Point mutations in a four-helix minibinder against a single-stranded DNA-binding protein

The surface covered by the binder was the edge of a β-sheet together with the loops that follow it: greasy strand residues, a few charged and polar side chains among them, and a loop carrying an exposed tryptophan beside glycines, serines and prolines. The target was a bacterial single-stranded DNA-binding protein, a member of the family that coats and protects DNA strands exposed during replication and repair. The binder was a minibinder of 88 residues whose first and fourth helices faced the target.

Target sequence: MLNHIVLIGRLVADPDVRYTQSGIQVAKICLAVDRKFKNAAGERETDFINVVAWRKLAELLEKYMKKGRLIAVQGSLQSRKYQTKEGENRTAYEVQADEIKFLDWGDRPGSGGISSPPPHTDADVPPSSSPSSYPNEYPPAAAGPDTDDDLPF

Starting binder sequence: SAYLEYGFEVLEWLVRQLKKMIESERRRRELEDLKEEMVRHMRRFARNGGSEADAERVFRRLMRKYGNVRVFANALYEVFMSMFRAAQ

Backbone model:
Amino acid sequence: MLNHIVLIGRLVADPDVRYTQSGIQVAKICLAVDRKFKNAAGERETDFINVVAWRKLAELLEKYMKKGRLIAVQGSLQSRKYQTKEGENRTAYEVQADEIKFLDWGDRPGSGGISSPPPHTDADVPPSSSPSSYPNEYPPAAAGPDTDDDLPF
Amino acid sequence: SAYLEYGFEVLEWLVRQLKKMIESERRRRELEDLKEEMVRHMRRFARNGGSEADAERVFRRLMRKYGNVRVFANALYEVFMSMFRAAQ
Repeated sequence: MLNHIVLIGRLVADPDVRYTQSGIQVAKICLAVDRKFKNAAGERETDFINVVAWRKLAELLEKYMKKGRLIAVQGSLQSRKYQTKEGENRTAYEVQADEIKFLDWGDRPGSGGISSPPPHTDADVPPSSSPSSYPNEYPPAAAGPDTDDDLPF
Repeated sequence: SAYLEYGFEVLEWLVRQLKKMIESERRRRELEDLKEEMVRHMRRFARNGGSEADAERVFRRLMRKYGNVRVFANALYEVFMSMFRAAQ
């Protein structure tokens, strides 16, 4: 089974950052993603895609993202059913972010001069804040000395 | 610069994501070759300078050369131009 979304677009507003009752940080952003081709009227259409990020990714969005910033997101498409106040059944779609890469570097207000962008880890396994499409019981020390991958330490 | 090296990491990440959408080994090899050429051009721009028009001309030439991956041109363009701006 496969659910893999990659988006490159600009934030239409500053991130909307909130906390759950248990104190978990969640951020919602909306990306303006221009379509490749113009429509019959000669206009380039824009899709507005809702993205949700949890924990560490939400913290990074709050700290480093503002309206208009260019960002790349890898995640999965999530559907949610709900009922309107008129009683109609509807489906909403959001992208749950697994990885975020900032594409506006250094030259913009708030980015700082020569300093590197803050995230240097892939969001697939962020240290503590990934919304999990992976089991959270994966132990940090499962990679022993005889694995093919780099040791976790 | 530190920004340019981050740009190379983003390019590498993008290529990994695009390869997940590709079954053709020919397209995968072209995408790797394209990545290497983009890096070489960016290092040249960082050393020697260049205009945005120069960078766009290079990108258009690369898309003609690597026609089998031109479907990804919009994504590749965004990362390429972000790297160019960081190389200034």

In the starting model, helix 1 of the binder supplied most of the interface. Its Tyr3 and Tyr6 lay against the target's Trp105 and Pro117, and the side chain of each also hydrogen-bonded to target backbone, Tyr3 at Ser115 and Tyr6 at Phe102. Further along, Val10 rested on Lys101 and Trp105, Trp13 covered Ala72, Gln74, Glu99 and Lys101, and Gln17 reached His4, Val6 and Glu99. Helix 4 added Glu78 against Ile8, and Ser82 and Ala86 near Trp105. What follows is a computed account throughout: both the structures and the changes in binding were predicted, and none was measured. Mutations were tried in rounds, each made on the incumbent, the best design at that point.

The first round combined Gly7Leu, in helix 1, with Ser82Ala, in helix 4. The pair was predicted to boost binding and became the new incumbent. Gly7 had made only slight contact with Trp105, whereas Leu7 sat against Leu103. Ser82 gave up a side-chain hydrogen bond to the backbone of Leu103, and Ala82 kept only a light touch on that residue. The binder also shifted, and Tyr3 lost its hydrogen bond at Ser115. The gain probably came from greasy surface meeting Leu103, though the two mutations were not separated.

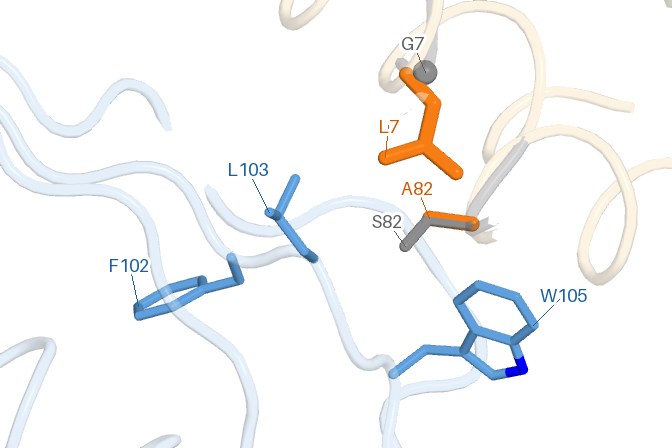
Close-up of Gly7Leu and Ser82Ala, the old binder laid onto the new pose, with old side chains in gray, new ones in orange and the target's Phe102, Leu103 and Trp105 in blue. The close-ups each come from a single predicted structure, whose polar contacts are dashed; a bond that most other predictions lack is treated as absent in the text.

The next round tested Leu7Ile, Phe72Leu and Ala82Val together, position 72 lying in the loop before helix 4. In silico the triple mutant was level with the incumbent, which was retained. Ile7 still packed against Leu103, residue 72 had no steady target contact before or after, and Val82 touched Leu70 and Leu103 only lightly. Exchanging one greasy side chain for another of similar character probably altered little.

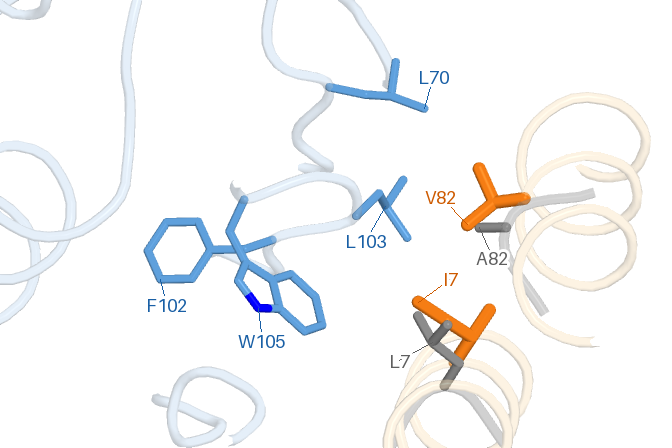
Close-up of Leu7Ile and Ala82Val, with the target's Leu70, Phe102, Leu103 and Trp105.

Gln17Val in helix 1 was then paired with Ala86Arg near the end of helix 4. The double mutant was a poorer predicted binder, and the incumbent stayed. Gln17 had hydrogen-bonded to His4 while packing on Val6; Val17 kept Val6 but lost the hydrogen bond. Arg86 gained a contact with Trp105 that Ala86 had lacked. A likely reason for the setback is that valine cannot replace the polar half of glutamine's role, although the arginine may have contributed.

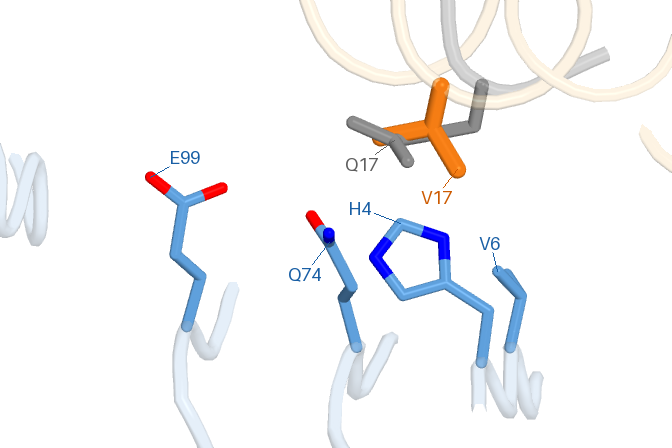
Close-up of Gln17Val, with the target's His4, Val6, Gln74 and Glu99.

Tyr6Phe, Arg70His and Glu78Val followed, in helix 1, the loop before helix 4, and helix 4 respectively. Together they were expected to hurt binding, and they were not carried forward. Tyr6 had hydrogen-bonded to the backbone of Phe102 and packed on Pro117 and Pro118; Phe6 turned to Trp105 instead. His70 gained a hydrogen bond to Lys36, and Val78 kept Ile8 while adding Leu70. With contacts gained at the other two sites, the lost tyrosine hydroxyl is the plausible weak point, but this round could not isolate it.

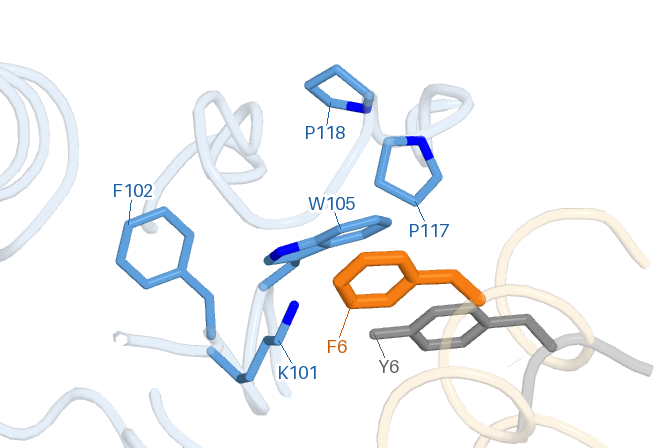
Close-up of Tyr6Phe, with the target's Lys101, Phe102, Trp105, Pro117 and Pro118.

Another triple mutant, Tyr3Met/Tyr6Val/Ala82Met, replaced both helix 1 tyrosines and enlarged the small residue in helix 4. It fell far below the incumbent in predicted binding and was dropped. The model did not settle on a trustworthy placement, so the new contacts cannot be read. In the incumbent, Tyr3 had covered Trp105 and Tyr6 had held the Phe102 backbone. Removing two aromatic rings from this end of the helix may well have cost too much, though the share due to Met82 is unknown.

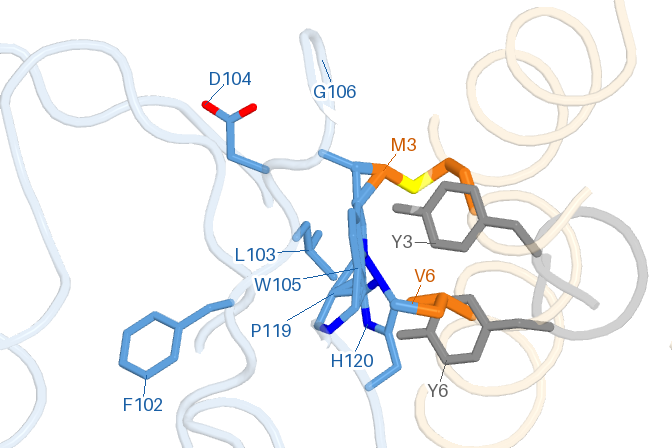
Close-up of Tyr3Met and Tyr6Val, with the target's Phe102, Leu103, Asp104, Trp105, Gly106, Pro119 and His120.

Gln17Tyr was tested alongside Ile22His, in the loop after helix 1, and Val71Ile, in the loop before helix 4. This combination was also predicted to diminish binding severely, leaving the incumbent in place. Once more no dependable pose emerged. Before mutation, Gln17 bonded to His4 and packed on Val6, Ile22 had no steady target contact, and Val71 only brushed Lys36. Tyrosine may be too bulky for the place glutamine filled, but the contacts do not show which mutation did the harm.

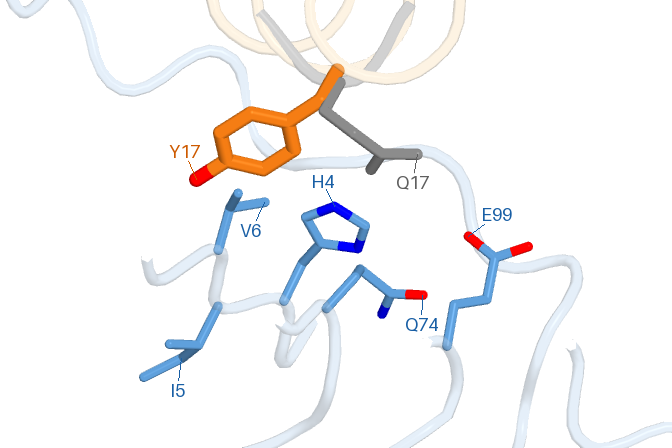
Close-up of Gln17Tyr laid onto the earlier design's pose, with the target's His4, Ile5, Val6, Gln74 and Glu99.

A smaller change at the same position, Gln17Asn, was joined by Val58Ile in helix 3, away from the target. The outcome was neutral in silico, and the incumbent was kept. Asn17 preserved the hydrogen bond to His4 and the packing on Val6, and added Gln74. Residue 58 made no steady target contact in either form. Asparagine carries the same amide group as glutamine, which probably explains why so little changed.

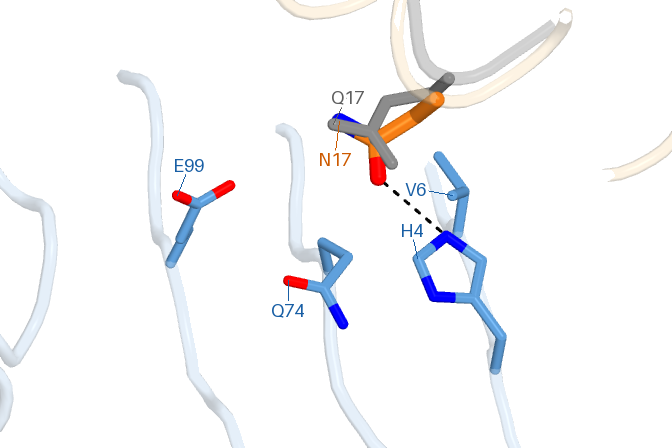
Close-up of Gln17Asn, with the target's His4, Val6, Gln74 and Glu99.

Tyr6Phe returned in the following round, now with Ala86Lys in helix 4. The double mutant underperformed the incumbent in silico and was set aside. As before, Phe6 lost the hydrogen bond to the Phe102 backbone and the packing on Pro117 and Pro118, and leaned on Trp105. Lys86 also packed on Trp105, where Ala86 had made no steady contact. The missing hydroxyl again offers a reasonable explanation, with the new lysine as a second suspect.

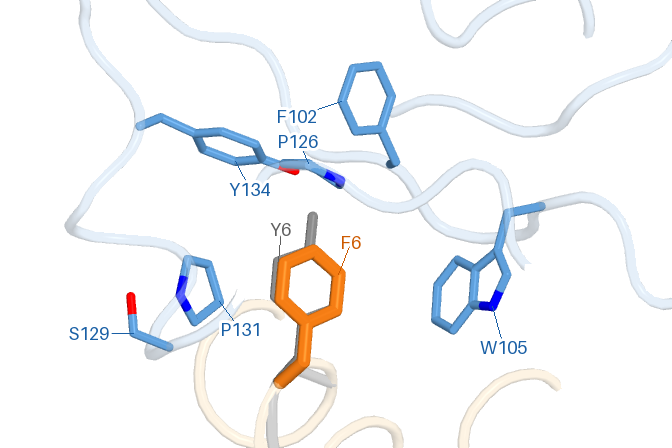
Close-up of Tyr6Phe, the old binder laid onto the new pose, with the target's Phe102, Trp105 and Tyr134 among the residues drawn.

Tyr3Phe, near the start of helix 1, was tried alone. It was predicted to strengthen binding by a large margin and became the incumbent. Tyr3 had packed on Trp105 only, whereas Phe3 settled among Leu103, Asp104, Trp105 and Pro118. The binder shifted slightly, with Ala82 gaining and Val10 losing contact with Leu103. Because nothing else was mutated, the predicted gain belongs to this substitution. A ring without a polar hydroxyl is probably easier to bury among such greasy neighbors.

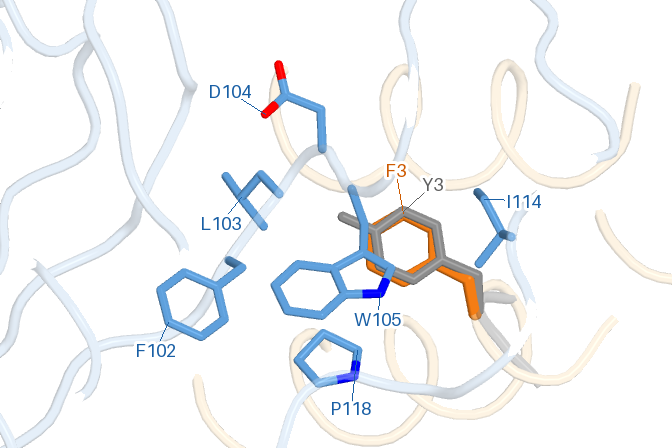
Close-up of Tyr3Phe, the old binder laid onto the new pose, with the target's Phe102, Leu103, Asp104, Trp105, Ile114 and Pro118.

The next pair was Phe3Trp and Arg44Gly, the latter in helix 2, with no steady target contact before or after. Its predicted binding was about equal to the incumbent's, so nothing was carried forward. Trp3 exchanged Leu103, Asp104 and Pro118 for Phe102, Ile114, Ser116 and Pro117, kept Trp105, and formed side-chain hydrogen bonds to the backbone of Ile114 and Ser115. The contacts alone do not explain why these additions brought no predicted advantage.

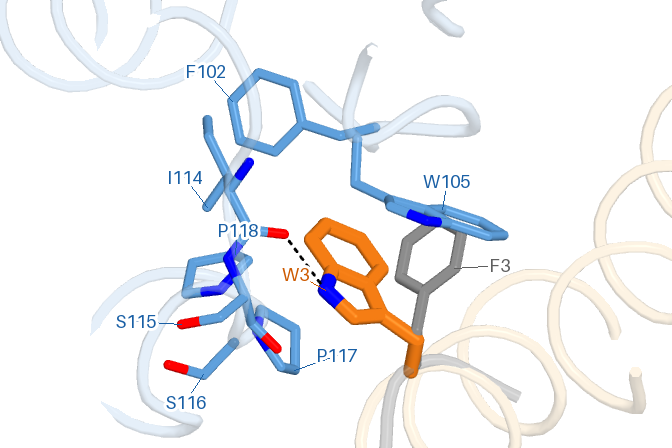
Close-up of Phe3Trp, with the target's Phe102, Trp105, Ile114, Ser115, Ser116, Pro117 and Pro118.

Attention then moved to the strand residues Val6 and Ile8, in a round combining Leu14Met in helix 1, Arg70Ala in the loop, and Ala75Leu in helix 4. The triple mutant was a better predicted binder and replaced the incumbent. Leu14 had only grazed Val6, while Met14 packed on Val6 and Ile8. Leu75 covered the same two residues, where Ala75 had barely reached Ile8. Ala70 gave up a faint contact with Lys36. Fuller greasy cover of Val6 and Ile8 is the likely source of the gain, but the three mutations cannot be ranked.

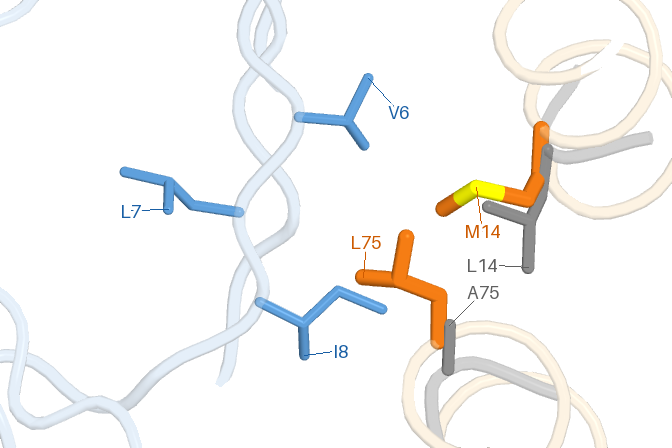
Close-up of Leu14Met and Ala75Leu, with the target's Val6, Leu7 and Ile8.

Val10Glu in helix 1 was tested with Asn74Trp at the start of helix 4. Predicted binding collapsed relative to the incumbent, which remained. Val10 had packed on Lys101 and Asn74 on Lys36, but the mutant had no reliable pose from which to read replacements. An acid might have been expected to suit Lys101, yet any such attraction did not rescue the design. Putting a charge where valine had packed may have been costly, and the large tryptophan may have added to the problem.

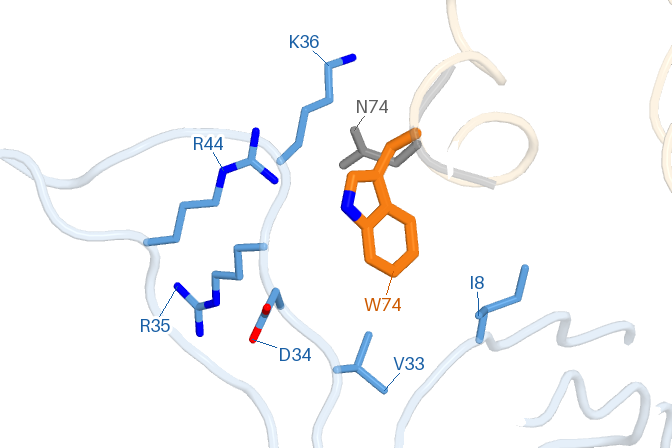
Close-up of Asn74Trp laid onto the earlier design's pose, with the target's Ile8, Val33, Asp34, Arg35, Lys36 and Arg44.

The shorter acid was examined next, as Val10Asp together with Ala2Leu at the tip of helix 1. This pair, too, was expected to hurt binding badly, and it was rejected. Ala2 had only touched Pro117, and Val10 had packed on Lys101; neither new side chain could be placed with confidence. Loss of a greasy residue to a charged one at position 10 again seems the likelier cause, although Leu2 was not tested separately.

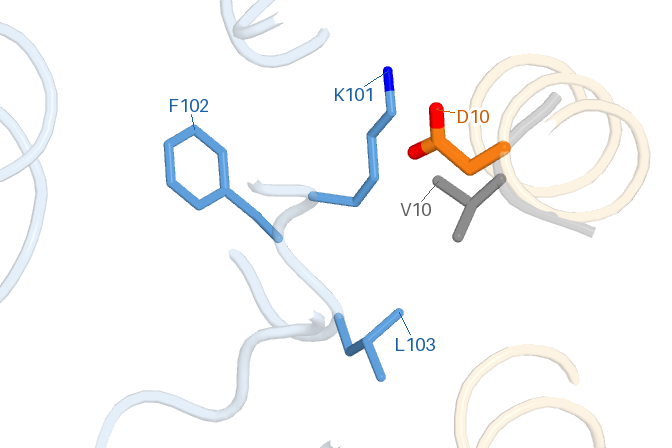
Close-up of Val10Asp laid onto the earlier design's pose, with the target's Lys101, Phe102 and Leu103.

Met21Phe, at the end of helix 1, was combined with Glu78Ser and Ala82Val in helix 4. The triple mutant was much the poorer predicted binder, and the incumbent stood. Phe21 kept His4 and added Leu2, and Ser78 still packed on Ile8. Val82, however, made only light contact with Leu70 and Leu103, and Phe3 lost Asp104 and Pro118. The shift that loosened Phe3 may have outweighed the gain at Leu2, but its origin among the three mutations is unclear.

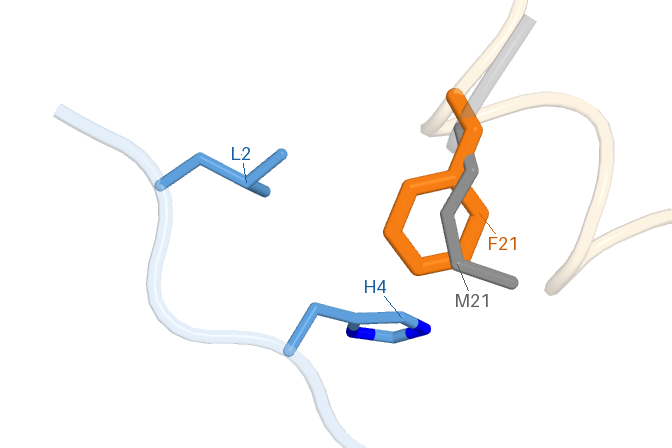
Close-up of Met21Phe, with the target's Leu2 and His4.

Phe3Tyr, restoring the original residue, was tested with Glu9Gly in helix 1 and Glu78Ala in helix 4. The combination underperformed by a wide margin in silico and was discarded. Tyr3 formed a side-chain hydrogen bond to the backbone of Leu103 and kept Trp105, but lost the packing on Leu103, Asp104 and Pro118. Gly9 dropped a slight contact with His120, while Ala78 retained Ile8. The polar hydroxyl probably suited this greasy pocket less well, with glycine in the helix a possible further burden.

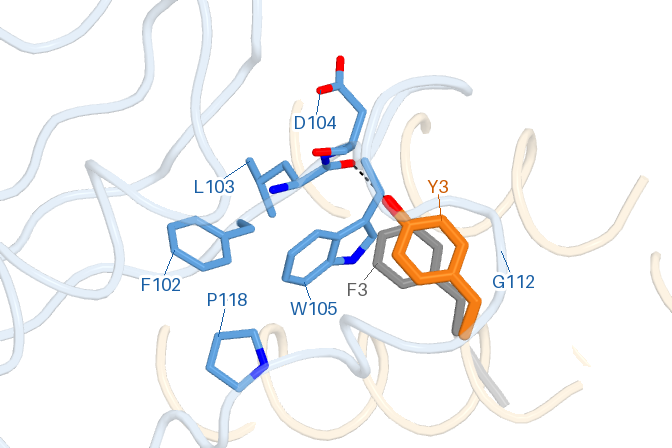
Close-up of Phe3Tyr, with the target's Phe102, Leu103, Asp104, Trp105, Gly112 and Pro118.

Tyr6Glu was then joined by Arg85Met in helix 4. The pair was predicted to weaken binding greatly, and the incumbent was retained. The binder adopted a different pose, in which Glu6 packed on His120 instead of bonding to the Phe102 backbone and packing on Pro118. Arg85 had packed on Gly110 while lying near the like-charged Arg10; Met85 made no steady contact. Replacing an aromatic ring with an acid probably removed an important anchor, though the loss of Arg85 may also have mattered.

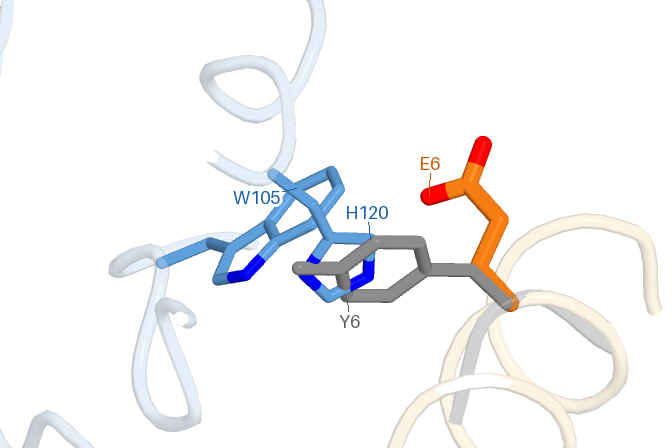
Close-up of Tyr6Glu, the old binder laid onto the new pose, with the target's Trp105 and His120.

Asn74Gln, Leu75Phe and Glu78Tyr, all in helix 4, were tested together. The triple mutant was a poorer predicted binder, and the incumbent was not displaced. Gln74 kept Lys36, Phe75 kept Val6 and Ile8, and Tyr78 kept Ile8. Elsewhere, Phe3 lost Leu103 and Met21 lost His4. The bulkier rings may have pushed the helices slightly out of register, since the local contacts themselves survived.

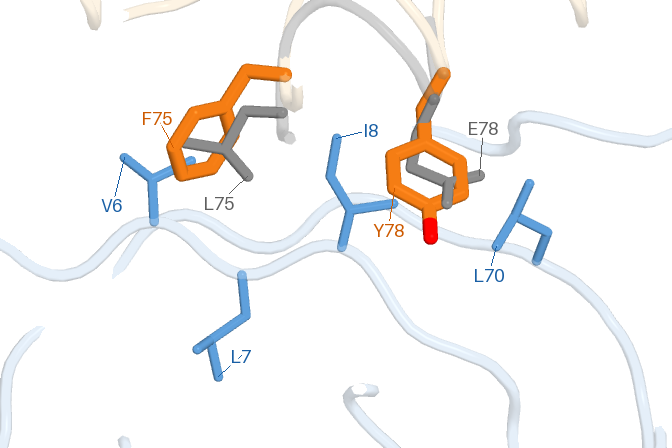
Close-up of Leu75Phe and Glu78Tyr, with the target's Val6, Leu7, Ile8 and Leu70.

The overall best was therefore the design carrying Tyr3Phe/Gly7Leu/Leu14Met/Arg70Ala/Ala75Leu/Ser82Ala, predicted to bind far better than the starting binder, with a confidently modelled interface.

Final binder sequence: SAFLEYLFEVLEWMVRQLKKMIESERRRRELEDLKEEMVRHMRRFARNGGSEADAERVFRRLMRKYGNVAVFANLLYEVFMAMFRAAQ

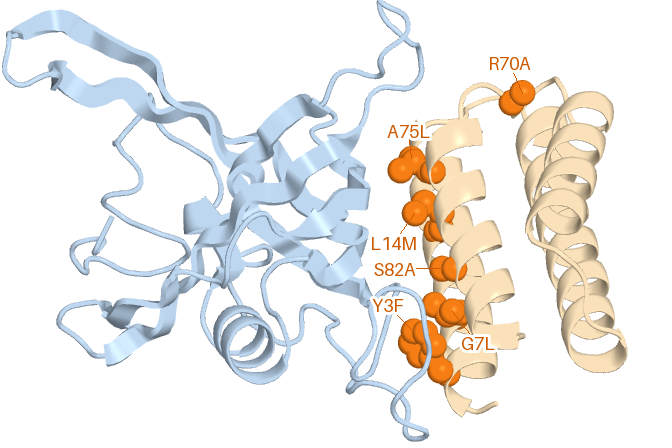
The whole final complex, with the target in pale blue, the binder in pale orange, and the side chains that differ from the start shown as orange spheres.

Taken together, the predictions favor a binder that lays one helix along the sheet edge and covers the Trp105 loop with an aromatic residue. Position 3 wants a largely greasy ring: phenylalanine was clearly preferred to tyrosine when tested alone, and tryptophan, tested with a distant mutation, was its equal. Position 6 appears to want tyrosine, whose hydroxyl reaches the Phe102 backbone; phenylalanine, valine and glutamate all came in weaker combinations. Position 7 accepts leucine or isoleucine against Leu103. Position 10 is best left as valine on Lys101, since both acids accompanied severe predicted losses. Position 17 favors an amide that can bond to His4, either glutamine or asparagine, over valine or tyrosine.

Around Val6 and Ile8, methionine at 14 and leucine at 75 are favored as a set, while phenylalanine at 75 appeared only in a weaker combination. Small alanine served well at 82; valine there was neutral in one combination and part of a poor one in another, and methionine occurred only in a failure. Trp13, with its broad contacts and its hydrogen bond to Glu99, was never varied, so its importance is presumed, not tested. The predictions advise against acids on the face of helix 1, loss of the Tyr6 hydroxyl, and, more tentatively, a positive charge at 86 or added bulk in helix 4 that might disturb Phe3. More contacts did not always mean stronger predicted binding; keeping the existing anchors in place seemed to matter more.